Mutating an antibody Fv against Staphylococcus ThiS

The target was the sulfur carrier protein ThiS from Staphylococcus: MEVFVNGEQQQFEEGTTVQDILDHFGIEAKRMAVERNAAVVKRSAWATTEVQQDDRLELLEFVGGG

The starting Fv was: VH: QVQLQQSGTELKKPGASVKISCKATGYTFTKLPMEWIKQRPGHGLEWIGEINPKNGETNYNENFKGKATFTANTSSNTVYMQLSSLTSEDSAVYYCARGYYSGRINYWGQGTLVTVSA VL: DIVMTQSQKFMSTSVGDRVSVTCKASQNVDVFVAWYQEKPGQSPKTLIYSAIKRFSGVPDRFTGSASGTDFTLTITNVQSEDLAEYFCQQYDSLPLTFGGGTKLEIK

A model of the two together, with the target as the first chain:
Amino acid sequence: MEVFVNGEQQQFEEGTTVQDILDHFGIEAKRMAVERNAAVVKRSAWATTEVQQDDRLELLEFVGGG
Amino acid sequence: QVQLQQSGTELKKPGASVKISCKATGYTFTKLPMEWIKQRPGHGLEWIGEINPKNGETNYNENFKGKATFTANTSSNTVYMQLSSLTSEDSAVYYCARGYYSGRINYWGQGTLVTVSA
Amino acid sequence: DIVMTQSQKFMSTSVGDRVSVTCKASQNVDVFVAWYQEKPGQSPKTLIYSAIKRFSGVPDRFTGSASGTDFTLTITNVQSEDLAEYFCQQYDSLPLTFGGGTKLEIK
Repeated sequence: MEVFVNGEQQQFEEGTTVQDILDHFGIEAKRMAVERNAAVVKRSAWATTEVQQDDRLELLEFVGGG
Repeated sequence: QVQLQQSGTELKKPGASVKISCKATGYTFTKLPMEWIKQRPGHGLEWIGEINPKNGETNYNENFKGKATFTANTSSNTVYMQLSSLTSEDSAVYYCARGYYSGRINYWGQGTLVTVSA
Repeated sequence: DIVMTQSQKFMSTSVGDRVSVTCKASQNVDVFVAWYQEKPGQSPKTLIYSAIKRFSGVPDRFTGSASGTDFTLTITNVQSEDLAEYFCQQYDSLPLTFGGGTKLEIK
């Protein structure tokens, strides 16, 4: 299935979750926010939120002091 | 369609080694890890370890370090597991299984029976 | 290592019944739990991932649920082809670990 991540087309298998996509890119969750089709997906739902054909995900890193 | 085809039944004597193959089709072989699992009657399922076919990196269950060795051949989309210094405790069905990005297993091979007897 | 405990080794049920297979993790594994079905003479098949999500092609009579470290696979309207051994497995951390299995008999 085809989804767009930060504007770039990606191919994933059916049943792919937001958590799978983060792990595909090697992204640690600590400083990330995720929007799916312009709606926030809370961190507690990443592993259970399945993406669908033509979904648009924005992976947003919080910039700022640690 | 993802398919994992394992090599056939092996009959071995104690002290020998065996190499089991697992040929993957239906996905991009280098994108996802391959897991190896041991099944003995009464002992359930044991994770032996995994290999990342892209770079050959491996993670072994501590209980199988020195027993199992994984390799991958990207030109043939095949992973291998070698078991050394076989004993009767190594008699089992061995599965390859394809992981997905978050670490779950999606697809299983048909299994390879290894029997070790004098 | 995270221990996954399936306290019921054997269960017996009848066609049309509802049955629940339970699994307890020795520590918090979030929702990183899968369930597998192994029918006699067949290799395991993935039923459930992320504790609650059905794998592609799995009938909706199979459902997963989670409460803390307690995980449940529920089969409604049990069919004769559901005769199998069921395993839970955590994938929160390595080594991957499996429950000891629950054999379901159909009367």

H: and L: mark the binder's heavy and light chains, each numbered sequentially, and target residues have no prefix. Nothing was assayed, so every structure and every effect on binding here is a model's prediction.

The site covered F12, the E13 to T17 loop, the helix carrying Q19, D20, D23 and H24, and loop residues A47, T48 and E50. CDR-H3 faced the first loop and the helix, while the light chain lay mainly against the second loop. Each variant was compared with the parent sequence, meaning the best design up to that point.

The predicted effect of H:G99P was stronger binding. Neither residue at this CDR-H3 position made steady target contact, but nearby H:Y101 gained a hydrogen bond to H24. Proline restricts the backbone, so it may have steadied the loop. This variant became the parent sequence.

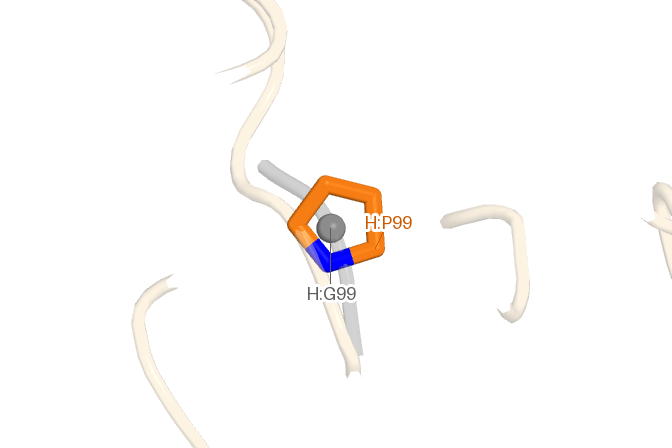
H:G99P, with no target residue near enough to draw, in the close-up colours of gray for the old side chain, orange for the new and blue for the target. These views use one predicted model apiece and draw its polar contacts as dashes; some don't hold up in repeat predictions, and the text doesn't count them.

H:K54S + H:S102T + L:S93D seemed, in the model, about neutral for binding. In CDR-H3, threonine kept serine's backbone and side-chain hydrogen bonds to D20 and added contact with Q19. The other positions, in CDR-H2 and CDR-L3, had no steady contact before or after. The parent sequence stayed.

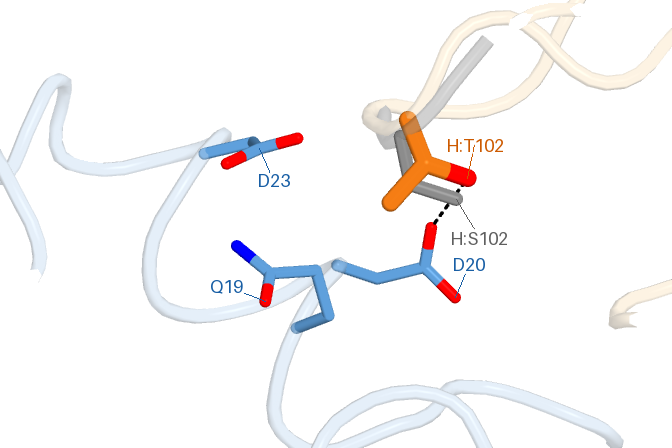
H:S102T beside Q19, D20 and D23.

For H:Y100M + H:R104T + L:F32V, the predicted verdict was a badly impaired binder, with no reliable placement on the target. H:Y100 had hydrogen-bonded to T16 and the E13 backbone, H:R104 had paired with D20 and bonded to the G15 backbone, and L:F32 had rested against Q19 and A47. Losing a hydroxyl, a charge and a ring together left no single culprit.

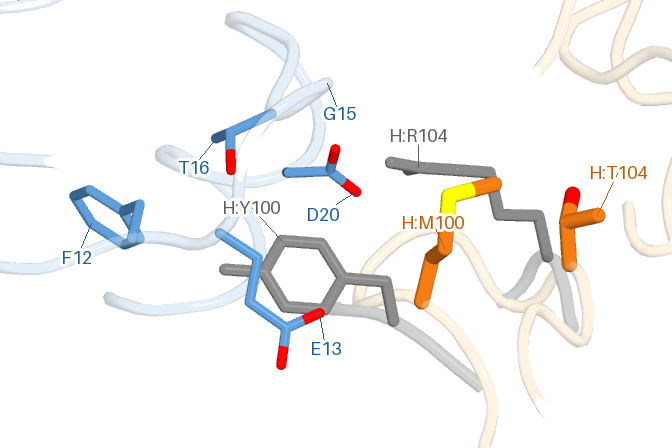
H:Y100M and H:R104T laid onto the parent's pose, near E13, G15, T16 and D20.

Under H:Y107W + L:F32L + L:I52N, predicted affinity fell sharply, and the complex became uncertain. H:Y107 had only grazed E13. The light-chain mutations removed the CDR-L1 ring from Q19 and A47 and put a polar amide where CDR-L2's isoleucine had met T48, plausibly weakening both nonpolar contacts.

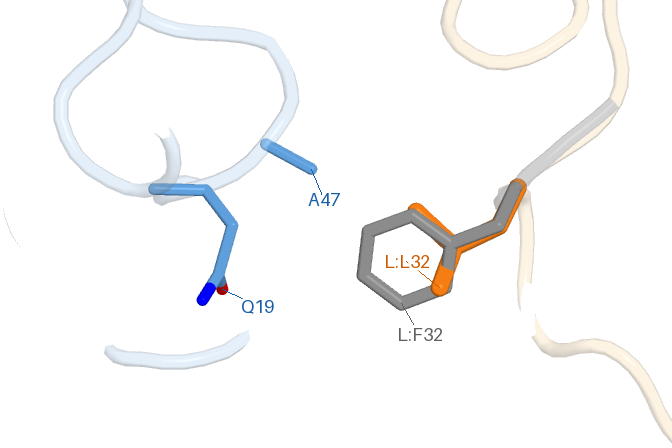
L:F32L laid onto the parent's pose, near Q19 and A47.

H:Y27W + H:R98L + H:Y100D was expected to weaken binding greatly, and gave no dependable pose. H:Y27 had been marginal to E13, but H:R98 had formed a salt bridge with it. Leucine cannot do that, and aspartate at H:100 would bring negative charge close to E13 and D20.

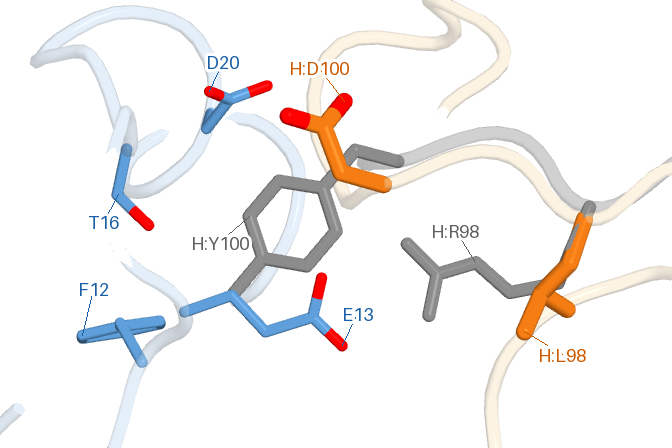
H:Y100D and H:R98L laid onto the parent's pose, near F12, E13, T16 and D20.

H:Y100R + L:Y49K + L:K53L appeared strongly unfavorable in the prediction, which could not settle on a complex. Framework residue L:Y49 had hydrogen-bonded to E50 and the G15 backbone, and L:K53 had lain against T48 and E50. Positive charges might look suited to this acidic surface, but here they displaced two well-connected tyrosines.

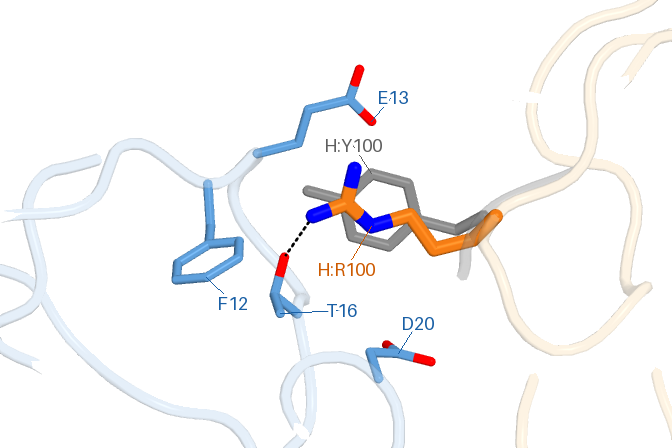
H:Y100R near F12, E13, T16 and D20.

H:S102T alone was judged by the model a much poorer binder. The pose shifted: threonine left D20, made a backbone hydrogen bond to E61 and touched V63, while H:Y101 lost its bond to H24. The same mutation had held its place alongside H:K54S + L:S93D, so its effect apparently depended on context, for reasons the contacts did not reveal.

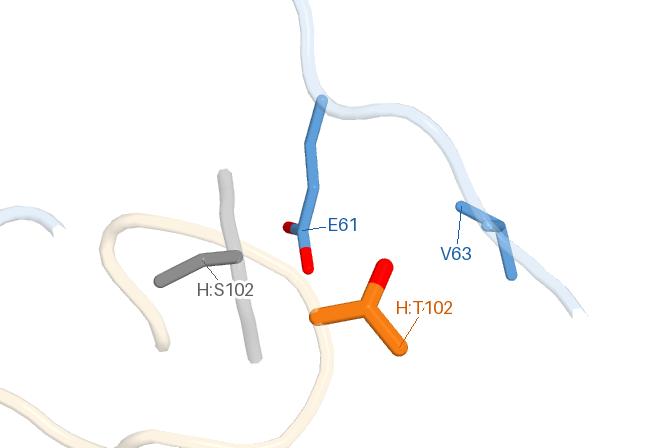
H:S102T near E61 and V63, with the old binder laid onto the new pose.

With H:Y27S + H:Y107N + L:S50Q, computed affinity dropped steeply and no trustworthy pose emerged. Both tyrosines had only brushed E13, though they may have supported the binder's own loops. L:S50 in CDR-L2 had hydrogen-bonded to the A47 backbone, a close approach that glutamine may have been too long to reproduce.

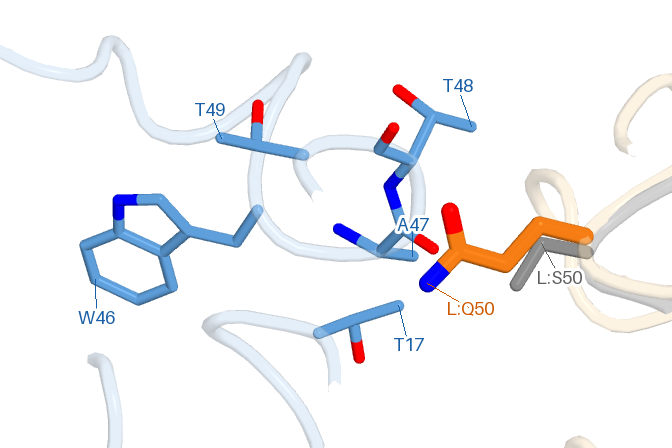
L:S50Q laid onto the parent's pose, near T17, W46, A47 and T48.

The predicted result of H:Y27G + H:R104F + L:K53Y was far weaker binding, with the docking left unresolved. Phenylalanine could replace neither of H:R104's polar links, to D20 and G15. The variant also stripped the ring from H:27 and put a bulky one beside T48 and E50, so the blame could not be divided.

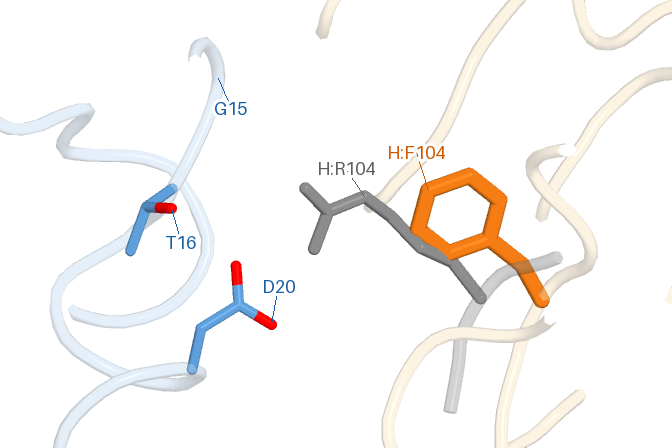
H:R104F laid onto the parent's pose, near G15, T16 and D20.

H:Y100R + H:N106Y + L:I52V looked very detrimental to modelled binding, and no convincing complex formed. H:N106 had been at the fringe of E13, and valine shortened the side chain facing T48. Arginine again replaced the H:Y100 ring that had fitted against E13, T16 and D20, suggesting that charge was no substitute for shape.

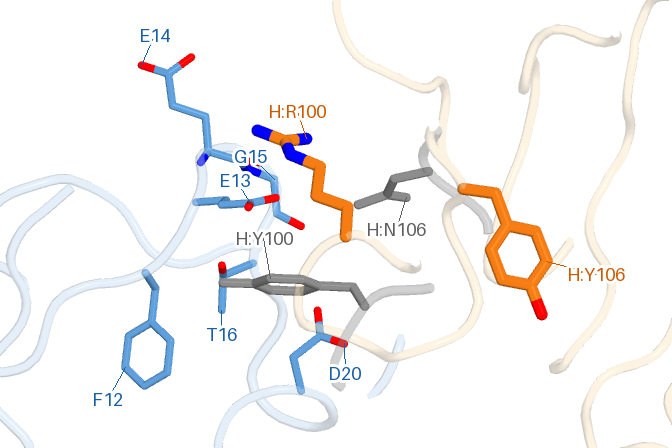
H:Y100R and H:N106Y laid onto the parent's pose, near E13, G15, T16 and D20.

The computed verdict on H:K54S + H:S102T + H:G103R was an improved binder. Threonine kept the hydrogen bonds to D20 and now also touched Q19 and D23. Neither H:S54 nor H:R103 made steady contact, although arginine might have shaped CDR-H3 or complemented the acidic helix from a distance. No mutation could be credited alone, and all three entered the parent sequence.

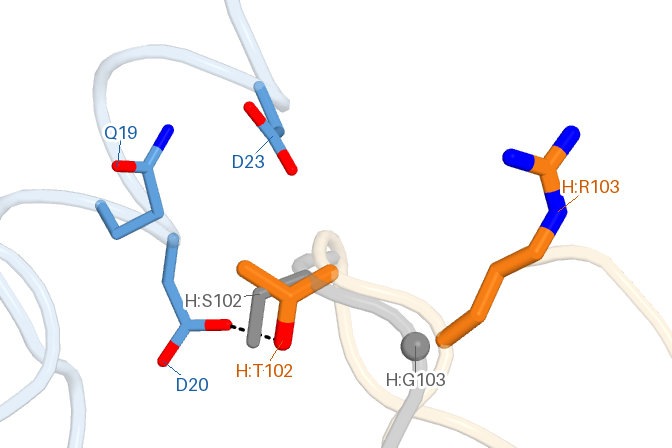
H:S102T and H:G103R near Q19, D20 and D23.

Under H:Y101M, predicted affinity went down a long way. Methionine still reached F12, D20 and H24 but lost D23, and a new salt bridge from L:K53 to E50 did not compensate. As a lone mutation, this was good evidence that the helix face favored tyrosine over a flexible nonpolar chain.

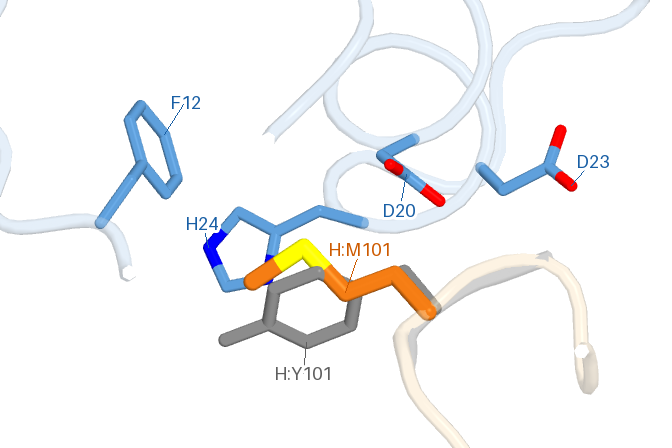
H:Y101M against F12, D20, D23 and H24.

H:L32M + H:Y101F + L:Y49F was predicted to weaken binding. H:32 made no steady contact either way. Phenylalanine at H:101 lost D23, as methionine had, and at L:49 it lost the hydrogen bonds to G15 and E50. The L:K53 salt bridge to E50 appeared again. The missing hydroxyls probably mattered, though their effects were not separated.

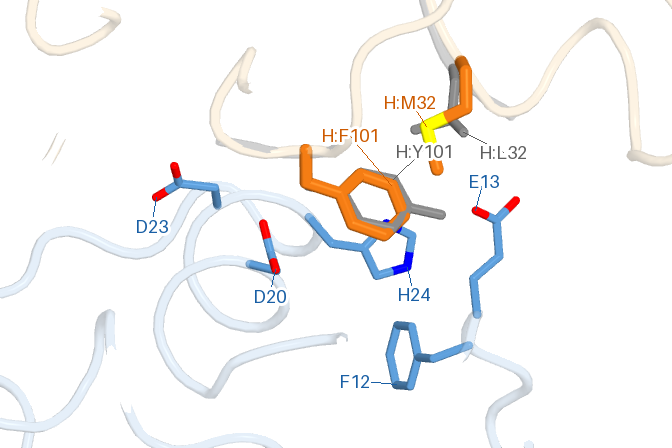
H:Y101F and H:L32M near F12, E13, D20, D23 and H24.

H:K31E + L:K53L + L:S93D seemed favorable to binding in the model. Leucine touched both T48 and E50, where this parent's lysine had touched only E50, and L:Y49 settled against G15. In CDR-H1, H:K31E gave up a hydrogen bond to the Q11 backbone, while L:D93 made no steady contact. Closer light-chain packing may explain the gain, and all three joined the parent sequence.

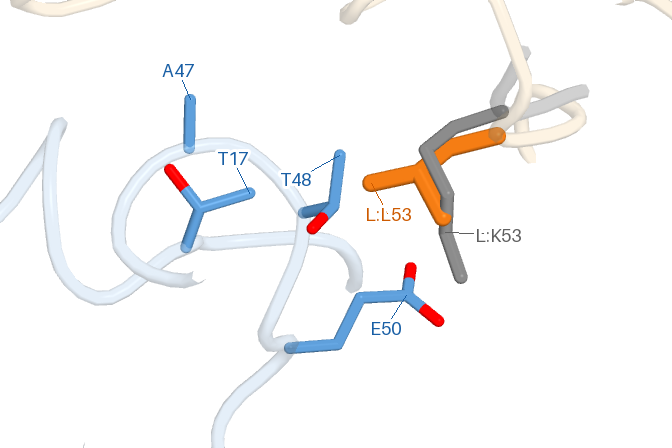
L:K53L near T17, A47, T48 and E50.

H:R98Y + H:Y101N + L:V31L came out as a severely impaired binder in the prediction, without a credible pose. It removed the salt bridge to E13 and the ring that had spanned F12 and the helix and hydrogen-bonded to H24. L:V31 had only skimmed A47 and T48, making the heavy-chain mutations the likelier causes.

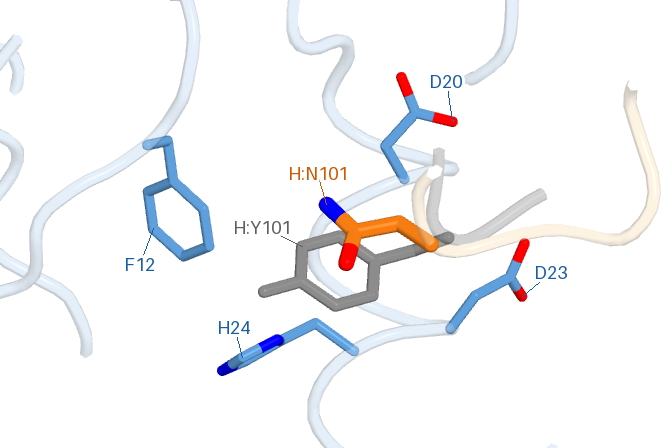
H:Y101N near F12, D20, D23 and H24.

With H:R104H + L:I52V + L:L53R, expected affinity fell heavily and the binder could not be placed with confidence. Histidine is shorter than arginine and mostly neutral, so it was unlikely to preserve the D20 salt bridge. The CDR-L2 mutations also altered both nonpolar side chains against T48.

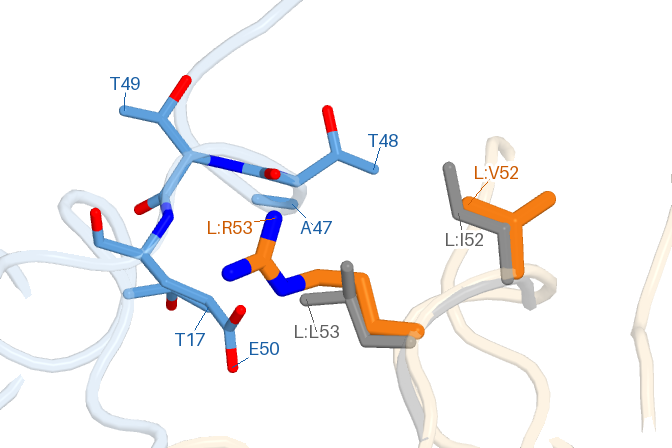
L:L53R and L:I52V laid onto the parent's pose, near A47, T48 and E50.

The best design overall carried H:K31E + H:K54S + H:G99P + H:S102T + H:G103R + L:K53L + L:S93D. It had a confidently modelled interface and was predicted to bind far better than the starting Fv.

Its sequence was: VH: QVQLQQSGTELKKPGASVKISCKATGYTFTELPMEWIKQRPGHGLEWIGEINPSNGETNYNENFKGKATFTANTSSNTVYMQLSSLTSEDSAVYYCARPYYTRRINYWGQGTLVTVSA VL: DIVMTQSQKFMSTSVGDRVSVTCKASQNVDVFVAWYQEKPGQSPKTLIYSAILRFSGVPDRFTGSASGTDFTLTITNVQSEDLAEYFCQQYDDLPLTFGGGTKLEIK

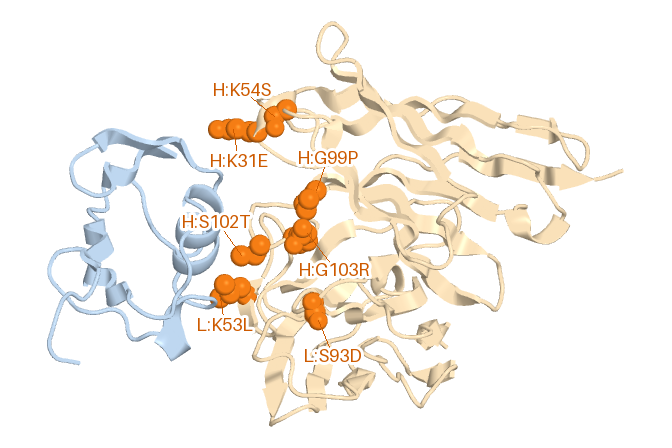
The whole final complex, with the target pale blue, the binder pale orange and side chains that differ from the start as orange spheres.

The predictions favored a CDR-H3 with arginines at H:98 and H:104 to pair with E13 and D20, tyrosine at H:100 against E13 and T16, and tyrosine at H:101 across F12 and the helix. Proline suited H:99. Position H:102 kept a small hydroxyl side chain bonded to D20, with threonine holding that place only in variants that also carried H:K54S. On the light chain, the favored arrangement had a ring at L:32 against Q19 and A47, tyrosine at L:49 linking G15 and E50, serine at L:50 by the A47 backbone, and aliphatic side chains at L:52 and L:53 against T48.

The predictions argued against replacing the interface tyrosines, even with positive residues, giving up either salt-bridging arginine, or placing an acid at H:100 between E13 and D20. The evidence was most direct for H:Y101, since the other warnings came from combined mutations.